Biochemist: The target is small ribosomal subunit protein uS8 from an unclassified Parcubacteria group organism: MLNALLTKIKNGQAVKKETVKEPYSKMNMAVLEILKKYNYIESVSTKSNSQKTIEVKLKYKNNKGVIHGVNNLSLPSRQLYVGYRDIRLVKQGFGLLVLSTPKGIMDGKSARKSKLGGQLLFEIW

The starting design is a 72-residue minibinder: GEREYAREIREVMREYPRELRELLRKIRGMSPEQRDSLLRVFAIWYKRYRREKSPGYAQRALRDLRELVRNQ

Predicted complex (target, then binder):
């Protein structure tokens, strides 16, 4: 489900779509709010005539998508965790690490500041 | 920084050279940023499993890397 969302965003950007749609889920919405906060997407909304659909407006700068890559760190067969001390070792370049913590879906910087480790979800840059 | 995962790669290469070489070959076509991220995560898992004295810790870390590569 999260992998489908990230794939739709990456593929939609590659063909310069204005929006992509994904079935609603609390996890997808939480992830998209983080992407909005860090300016990887323009906006996210839910359609009132389809209460189970999220619409994502993709972001472009100088006619180029703002997302350069996505690294999926989630495994279907098992949950892979890092402690908060290791978050810096995962993310060492420009970009954003996203993980699932006991306090919810968080970006790596916020999780490290709160001394929370979690399940790795993805990295985006 | 530089080569932070090199030691871990060498240690696994000694025990499981064929499997690791195959995986490294598969990620060669990925961007440098993606390859670096995958190998950093691998090294973190390897060090954690080794520190916990998990049975077969090198094989366990290699299995995780293989699955992660497959799901890109």
């Amino acid at each position: 489900m999260l992998n489908a969302l990230l794939t739709k965003i990456k593929n939609g950007q590659a063909v310069k779509k204005e929006t992509v749609k994904e079935p609603y889920s609390k996890m997808n919405m939480a992830v998209l709010e983080i992407l909005k906060k860090y300016n990887y997407i323009e906006s996210v909304s839910t359609k009132s005539n389809s209460q189970k659909t999220i619409e994502v407006k993709l972001k472009y700068k100088n006619n180029k998508g703002v997302i350069h890559g996505v690294n999926n760190l989630s495994l279907p067969s098992r949950q892979l965790y890092v402690g908060y001390r290791d978050i810096r070792l995962v993310k060492q370049g420009f970009g954003l690490l996203v993980l699932s913590t006991p306090k919810g879906i968080m970006d790596g910087k916020s999780a490290r500041k709160s001394k929370l480790g979690g399940q790795l979800l993805f990295e985006i840059w | 920084g530089e080569r932070e995962y090199a030691r871990e790669i060498r240690e696994v290469m000694r025990e499981y050279p064929r499997e690791l070489r195959e995986l490294l070959r598969k990620i060669r076509g990925m961007s440098p940023e993606q390859r670096d991220s995958l190998l950093r995560v691998f090294a973190i898992w390897y060090k954690r499993y080794r520190r916990e004295k998990s049975p077969g810790y090198a094989q366990r870390a290699l299995r995780d890397l293989r699955e992660l590569v497959r799901n890109q």

Where do they meet?

Structural biologist: Every structure and binding effect here is computed rather than measured. The binder mainly uses helices 3 and 4. They cover the target's hydrophobic L73, L75, L80, L89, V90, L120 and W125, along with polar residues including its N71, N72, R78, D86, Q92 and E123.

Biochemist: Each swap goes into the best binder so far, the parent. Is the D64N variant a stronger binder than the starting design?

Structural biologist: No, it is predicted to be weaker. The binder's D64, on helix 4, lies against the target's R78 and forms a salt bridge with it. Asparagine has a similar shape but no charge, which probably explains the loss, although the variant has no reliable pose to inspect.

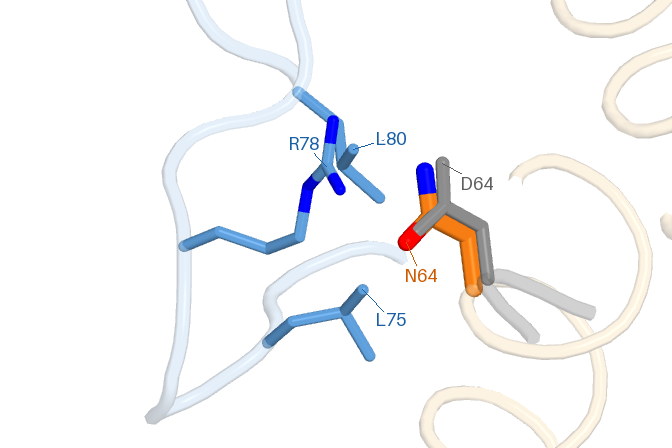
D64N near the target's L75, R78 and L80, overlaid on the parent's pose, with the old side chain gray, the new one orange and target residues blue. The close-ups each come from a single predicted structure, whose polar contacts are dashed; the text counts only contacts that most of the models share.

Biochemist: Does I44R improve binding?

Structural biologist: No, predicted binding is far worse. The binder's I44, on helix 3, rests against the target's D86, L89 and V90. Arginine might seem a partner for that aspartate, but no convincing complex emerges. I suspect a long, charged side chain suits the leucine and valine poorly.

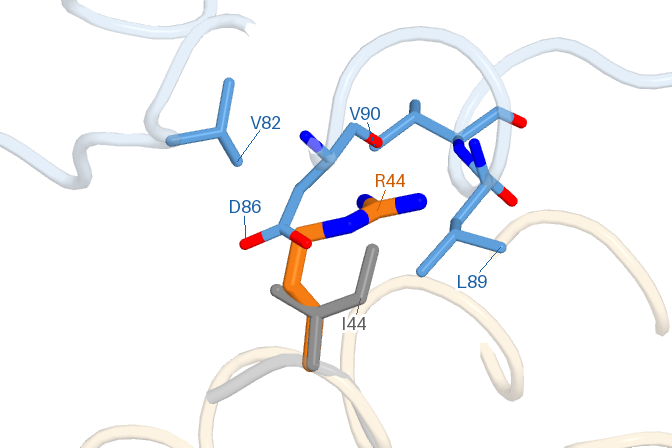
I44R near the target's D86, L89 and V90, overlaid on the parent's pose.

Biochemist: Does S37A leave binding better or worse?

Structural biologist: Worse, by prediction. The binder's S37, on helix 3, hydrogen-bonds to the target's N71 and E123. Alanine still takes up room but cannot make those bonds, which may be a poor trade. Its placement is uncertain.

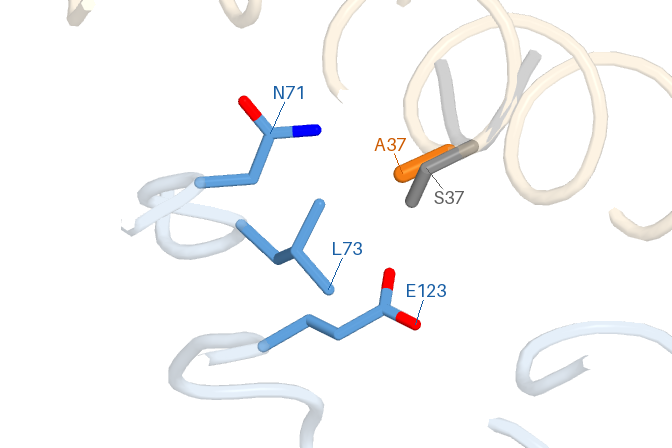
S37A beside the target's N71, L73 and E123.

Biochemist: What is the expected effect of Q72R?

Structural biologist: It is expected to diminish binding. Q72, the binder's last residue, hydrogen-bonds to the backbone of the target's N72. Arginine can donate hydrogen bonds too, but its length and charge may not fit there. Without a dependable pose, that is conjecture. The starting design remains the parent.

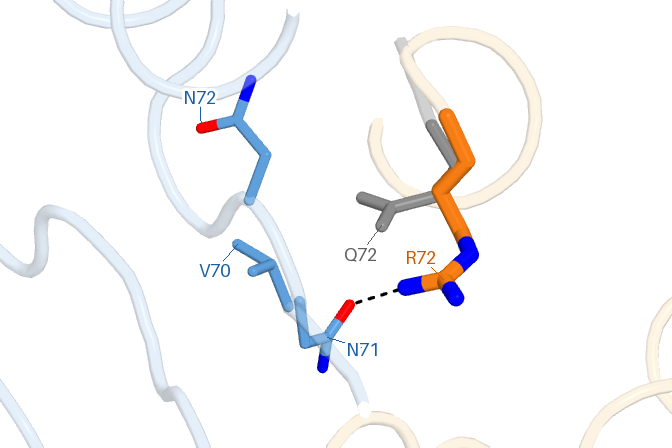
Q72R beside the target's V70, N71 and N72.

Biochemist: Is the W45Y variant a stronger binder than the parent?

Structural biologist: Yes, it is modelled as stronger. The binder's W45, on helix 3, leans on the target's L80. Tyrosine keeps that contact and adds a hydrogen bond to the backbone of the target's Y81. The binder's R48 also gains a salt bridge with the target's D86, and its L68 reaches the target's L80. The smaller ring may let the surfaces settle together. This becomes the parent.

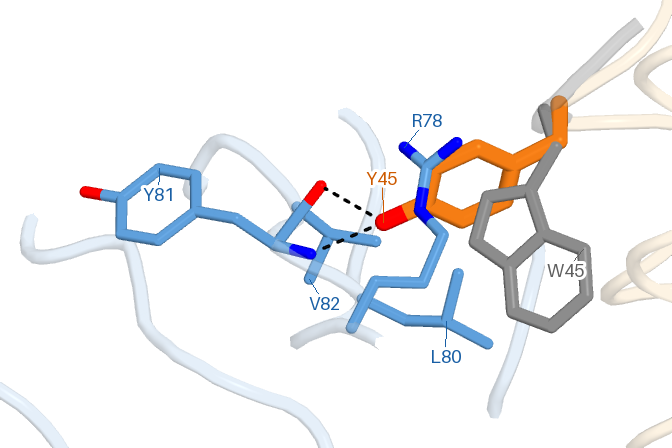
W45Y beside the target's R78, L80, Y81 and V82.

Biochemist: Do I44F, N71L and Q72A together improve binding?

Structural biologist: No, they are predicted to make it much worse, with no credible pose. In the parent, the binder's I44 sits against the target's L89 and V90, its N71 touches the target's P76, and its N71 and Q72 both hydrogen-bond to the target's N72. Phenylalanine may crowd the hydrophobic patch, and alanine shortens the terminal side chain, but I cannot separate the effects.

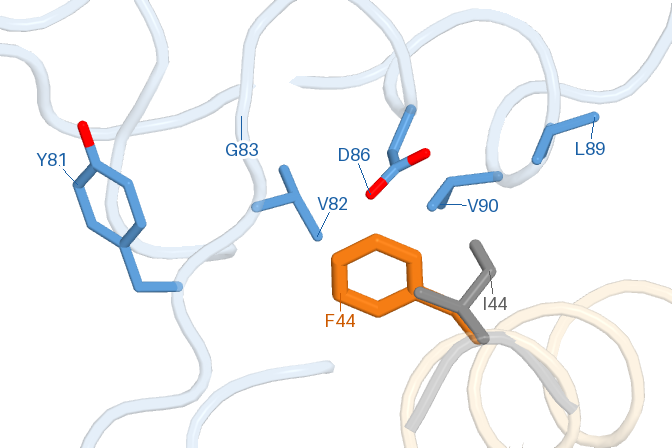
I44F near the target's D86, L89 and V90, overlaid on the parent's pose.

Biochemist: Do S31I, Q34N and L38D leave binding better or worse?

Structural biologist: Far worse, in the prediction. The binder's loop residue S31 only grazes the target's W125, while on helix 3 its Q34 lies against that tryptophan and its L38 against the target's N71. Burying an aspartate in place of leucine could be costly, but the swaps come together and the complex is too uncertain to assign blame.

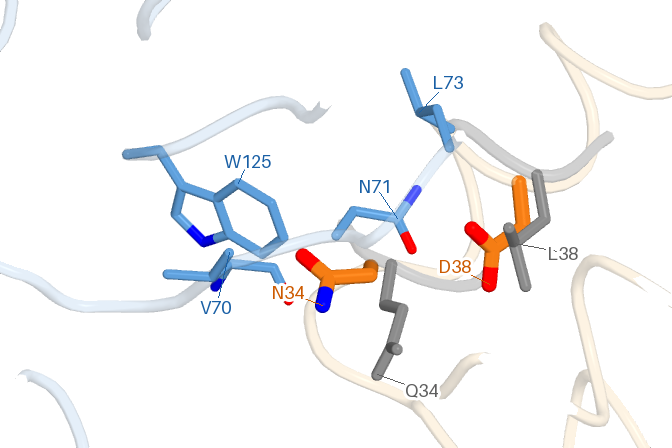
Q34N and L38D near the target's N71, L73 and W125, overlaid on the parent's pose.

Biochemist: What should I expect from Y49F?

Structural biologist: Essentially no effect on predicted binding. The binder's Y49, on helix 3, hydrogen-bonds to the target's R78. Phenylalanine lacks the hydroxyl and only brushes that arginine, while the binder's R40 picks up contact with the target's V90. The bond appears dispensable, or its loss is offset. The parent keeps tyrosine.

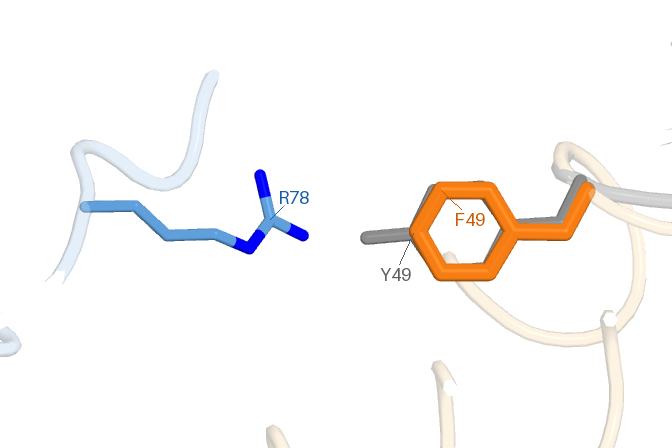
Y49F beside the target's R78.

Biochemist: Is the S37G variant a stronger binder?

Structural biologist: Yes, it is predicted to be much stronger. The serine's hydrogen bonds to the target's N71 and E123 disappear, and glycine makes only faint contact with those residues and the target's Q92. The contacts do not explain the gain. Since alanine fares worse than serine, one possibility is that removing the side chain entirely relieves crowding, whereas a methyl keeps the obstruction without the bonds. G37 is carried forward.

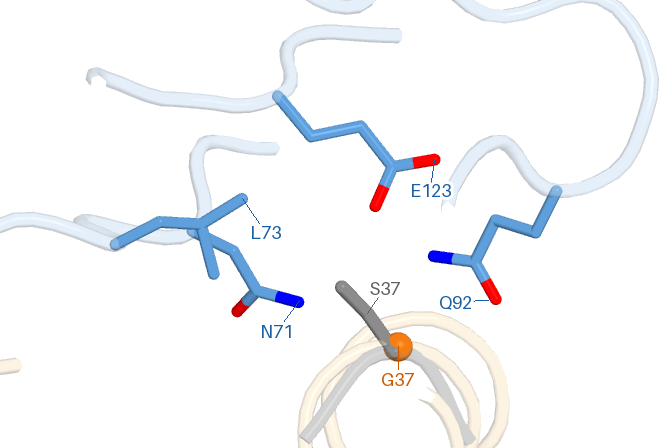
S37G beside the target's N71, Q92 and E123.

Biochemist: Does Q34S improve binding?

Structural biologist: No, it is roughly neutral in the model. Like glutamine, serine at binder position 34 hydrogen-bonds to the target's N71 through both backbone and side chain, and touches its W125, though it packs less against that asparagine. Around the target's Q92, the binder's E4 and R40 gain contact as its E33 loses a backbone hydrogen bond. A short polar residue seems sufficient, but the parent is unchanged.

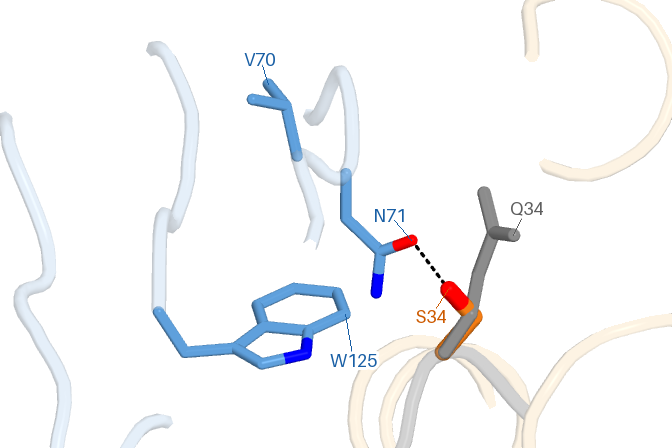
Q34S beside the target's V70, N71 and W125.

Biochemist: On this parent, does D64N leave binding better or worse?

Structural biologist: Far worse, as computed. The salt bridge to the target's R78 is gone, and asparagine hardly reaches that residue or the target's L75. The binder's E33 also loses its backbone hydrogen bond to the target's Q92. Losses in both backgrounds suggest that the negative charge matters.

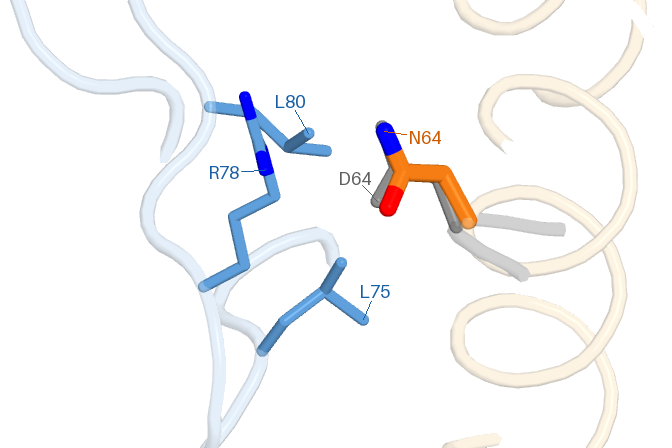
D64N beside the target's L75, R78 and L80.

Biochemist: What is the expected effect of Q34T, R48W and N71F together?

Structural biologist: They are expected to weaken binding sharply, and no trustworthy pose results. The binder's R48, on helix 3, pairs with the target's D86 and hydrogen-bonds to the backbone of its Y81; tryptophan cannot replace the salt bridge. The other swaps may disturb the binder's Q34 contacts with the target's N71 and W125, and its N71 contacts with the target's N72 and P76. Any of them could be responsible.

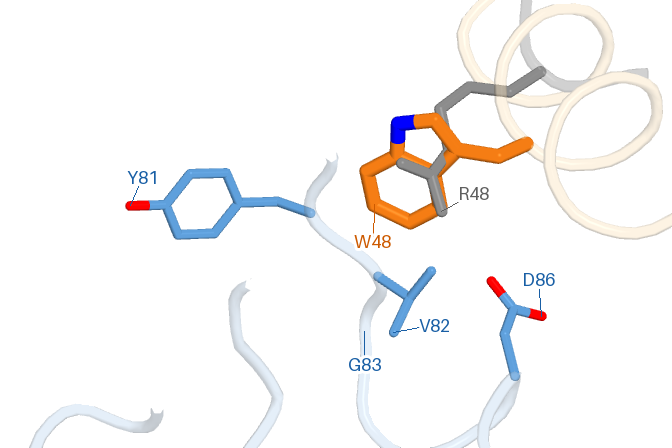
R48W beside the target's Y81, V82 and D86.

Biochemist: Is the variant with Q34L, G37S and D64V stronger than the parent?

Structural biologist: No, it is predicted to be far weaker, with no settled position on the target. Leucine cannot make the side-chain hydrogen bond to the target's N71, serine puts a side chain back near its E123, and valine cannot pair with its R78. The single swaps at binder positions 37 and 64 make those changes plausible causes, though their shares are unknown.

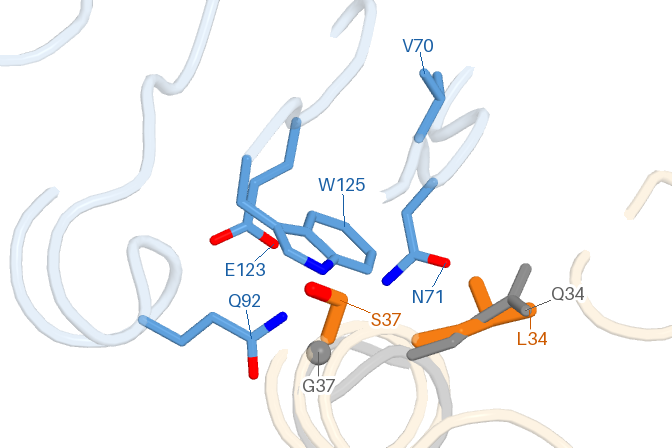
G37S and Q34L near the target's N71, E123 and W125, overlaid on the parent's pose.

Biochemist: Does V69I improve binding?

Structural biologist: No, predicted binding is about the same. Binder position 69 is on helix 4, but neither valine nor isoleucine makes lasting contact with the target, so the extra carbon presumably has little to offer. Valine stays.

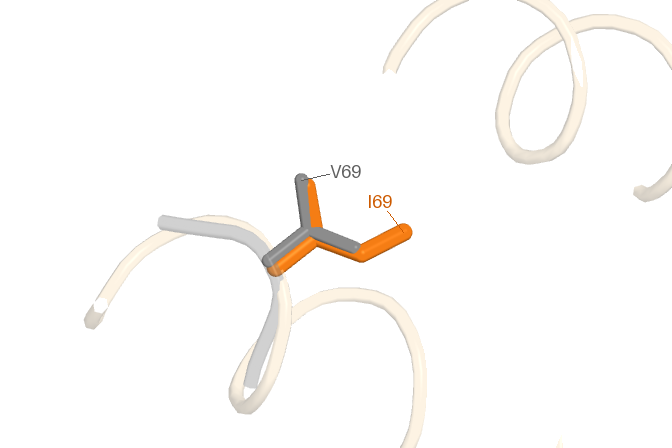
V69I, with no target residue close enough to draw.

Biochemist: Do I27L, Q34S and Y45N leave binding better or worse?

Structural biologist: Better, according to the prediction, and all three pass into the parent. Binder position 27, on helix 2, has no consistent target contact before or after. The binder's S34 retains the bonds to the target's N71 and the contact with its W125. Asparagine at 45 only skims the target's L80 and Y81, giving up tyrosine's packing and hydrogen bond.

Meanwhile the binder's I44 gains contact with the target's D86, and its D64 with the target's L80, while its E33 and R48 lose hydrogen bonds to the target's Q92 and Y81. A smaller residue at 45 may let the helices reseat. Still, although Q34S alone looks neutral, neither other swap is isolated, so the credit belongs to the combination.

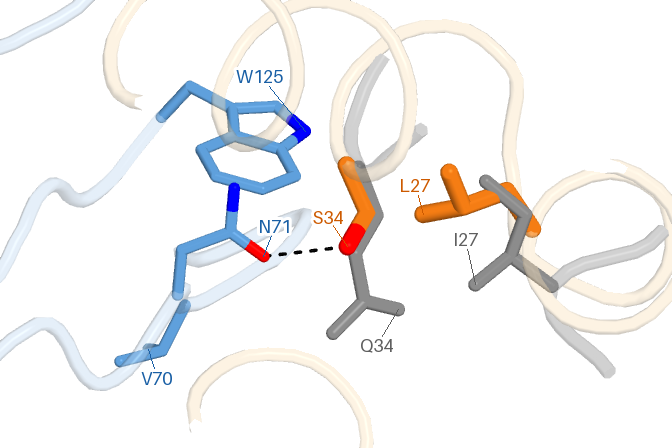
Q34S and I27L, with the target's V70, N71 and W125.

Biochemist: What effect should E67A have?

Structural biologist: It is expected to reduce binding greatly. The binder's E67, on helix 4, lies against the target's L75. With alanine the binder adopts a different pose, in which this residue just grazes the target's R78. Glutamate's length may help seat the helix, and its charge may offset the binder's R60 and R63, which sit near that target arginine.

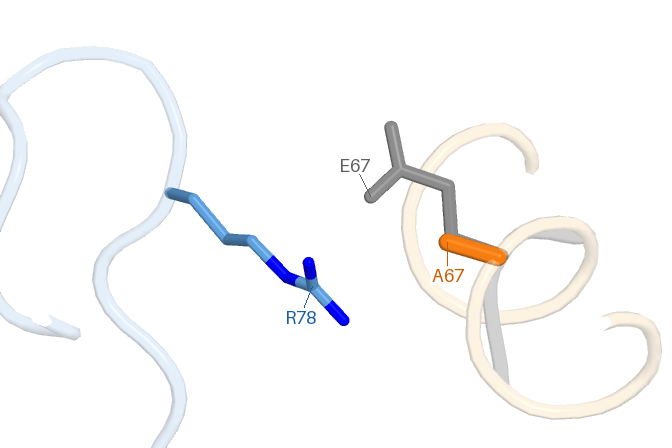
E67A near the target's R78, with the parent overlaid on the new pose.

Biochemist: Is the variant with G37N, V41L and D64N a stronger binder?

Structural biologist: No, it is modelled as much weaker, and its pose is unreliable. Asparagine adds bulk at 37, facing the target's N71 and E123. Leucine enlarges the binder's V41, which nestles against the target's L73 and L120. The binder's D64, which touches the target's L80, again loses the charge that pairs with the target's R78. That swap is already unfavorable alone, so this says little about leucine at 41.

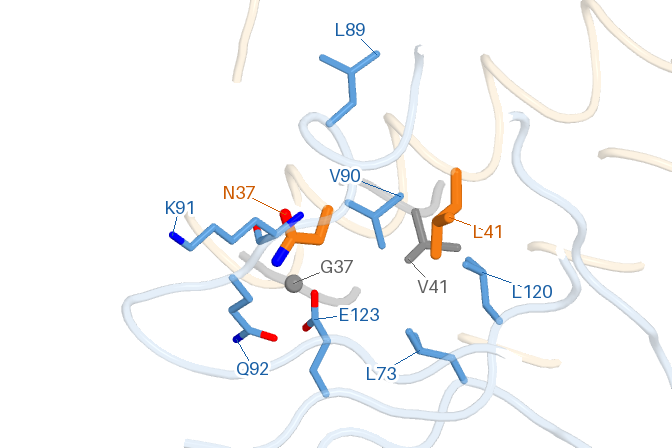
V41L and G37N beside the target's L73, V90, L120 and E123.

Biochemist: Does R25E improve binding?

Structural biologist: No, the prediction is roughly neutral. The swap reverses a charge on the binder's helix 2, but neither residue has a persistent contact with the target, which probably explains the indifference. The parent keeps arginine.

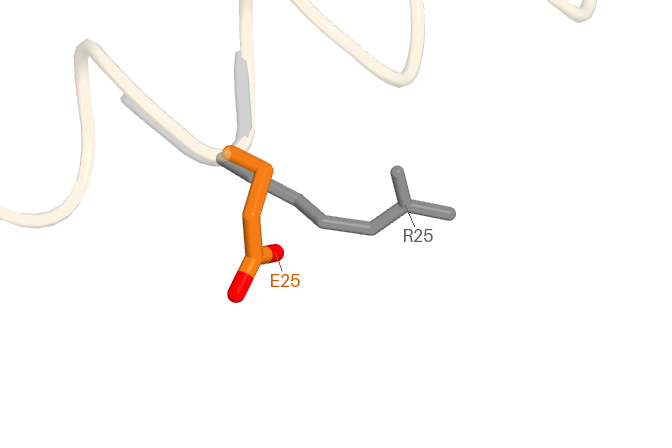
R25E, with no target residue near enough to draw.

Biochemist: Which design comes out best overall?

Structural biologist: The one carrying I27L, Q34S, S37G and W45N. It has a confidently modelled interface and is predicted to bind far better than the starting design: GEREYAREIREVMREYPRELRELLRKLRGMSPESRDGLLRVFAINYKRYRREKSPGYAQRALRDLRELVRNQ

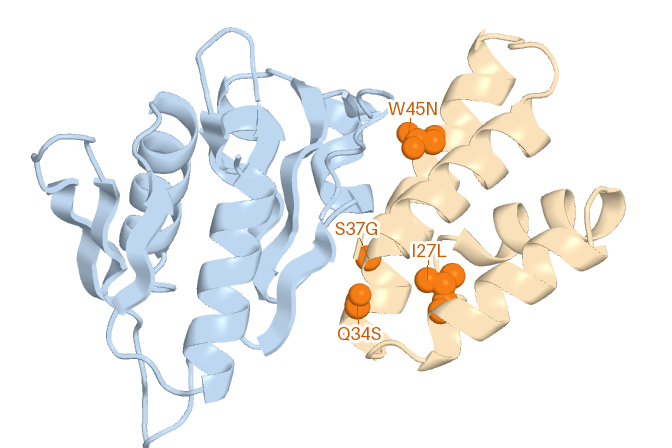
The final complex, with the target pale blue, the binder pale orange and side chains that differ from the start as orange spheres.

Biochemist: What does this target want from a binder?

Structural biologist: The predictions favor aliphatic side chains over its hydrophobic patches: the binder's V41 on the target's L73 and L120, its I44 on the target's L89 and V90, and its L68 on the target's L73, L75 and L80. On helix 4, they favor a negative charge at binder position 64 for the target's R78, and glutamate at 67 against the target's L75.

On helix 3, glycine is preferred at 37, and serine or glutamine serves at 34, bonding to the target's N71 beside its W125. Position 45 does better with something smaller than tryptophan, though asparagine is supported only in combination. The binder's terminal N71 and Q72 hold the target's N72 through hydrogen bonds involving backbone atoms.

The predictions argue against neutralizing 64, trimming 67 to alanine, restoring a side chain at 37, or placing arginine at 44 or 72. They do not simply reward more hydrogen bonds: the one from binder position 49 appears expendable, and the design improves greatly when glycine replaces the hydrogen-bonding serine at 37.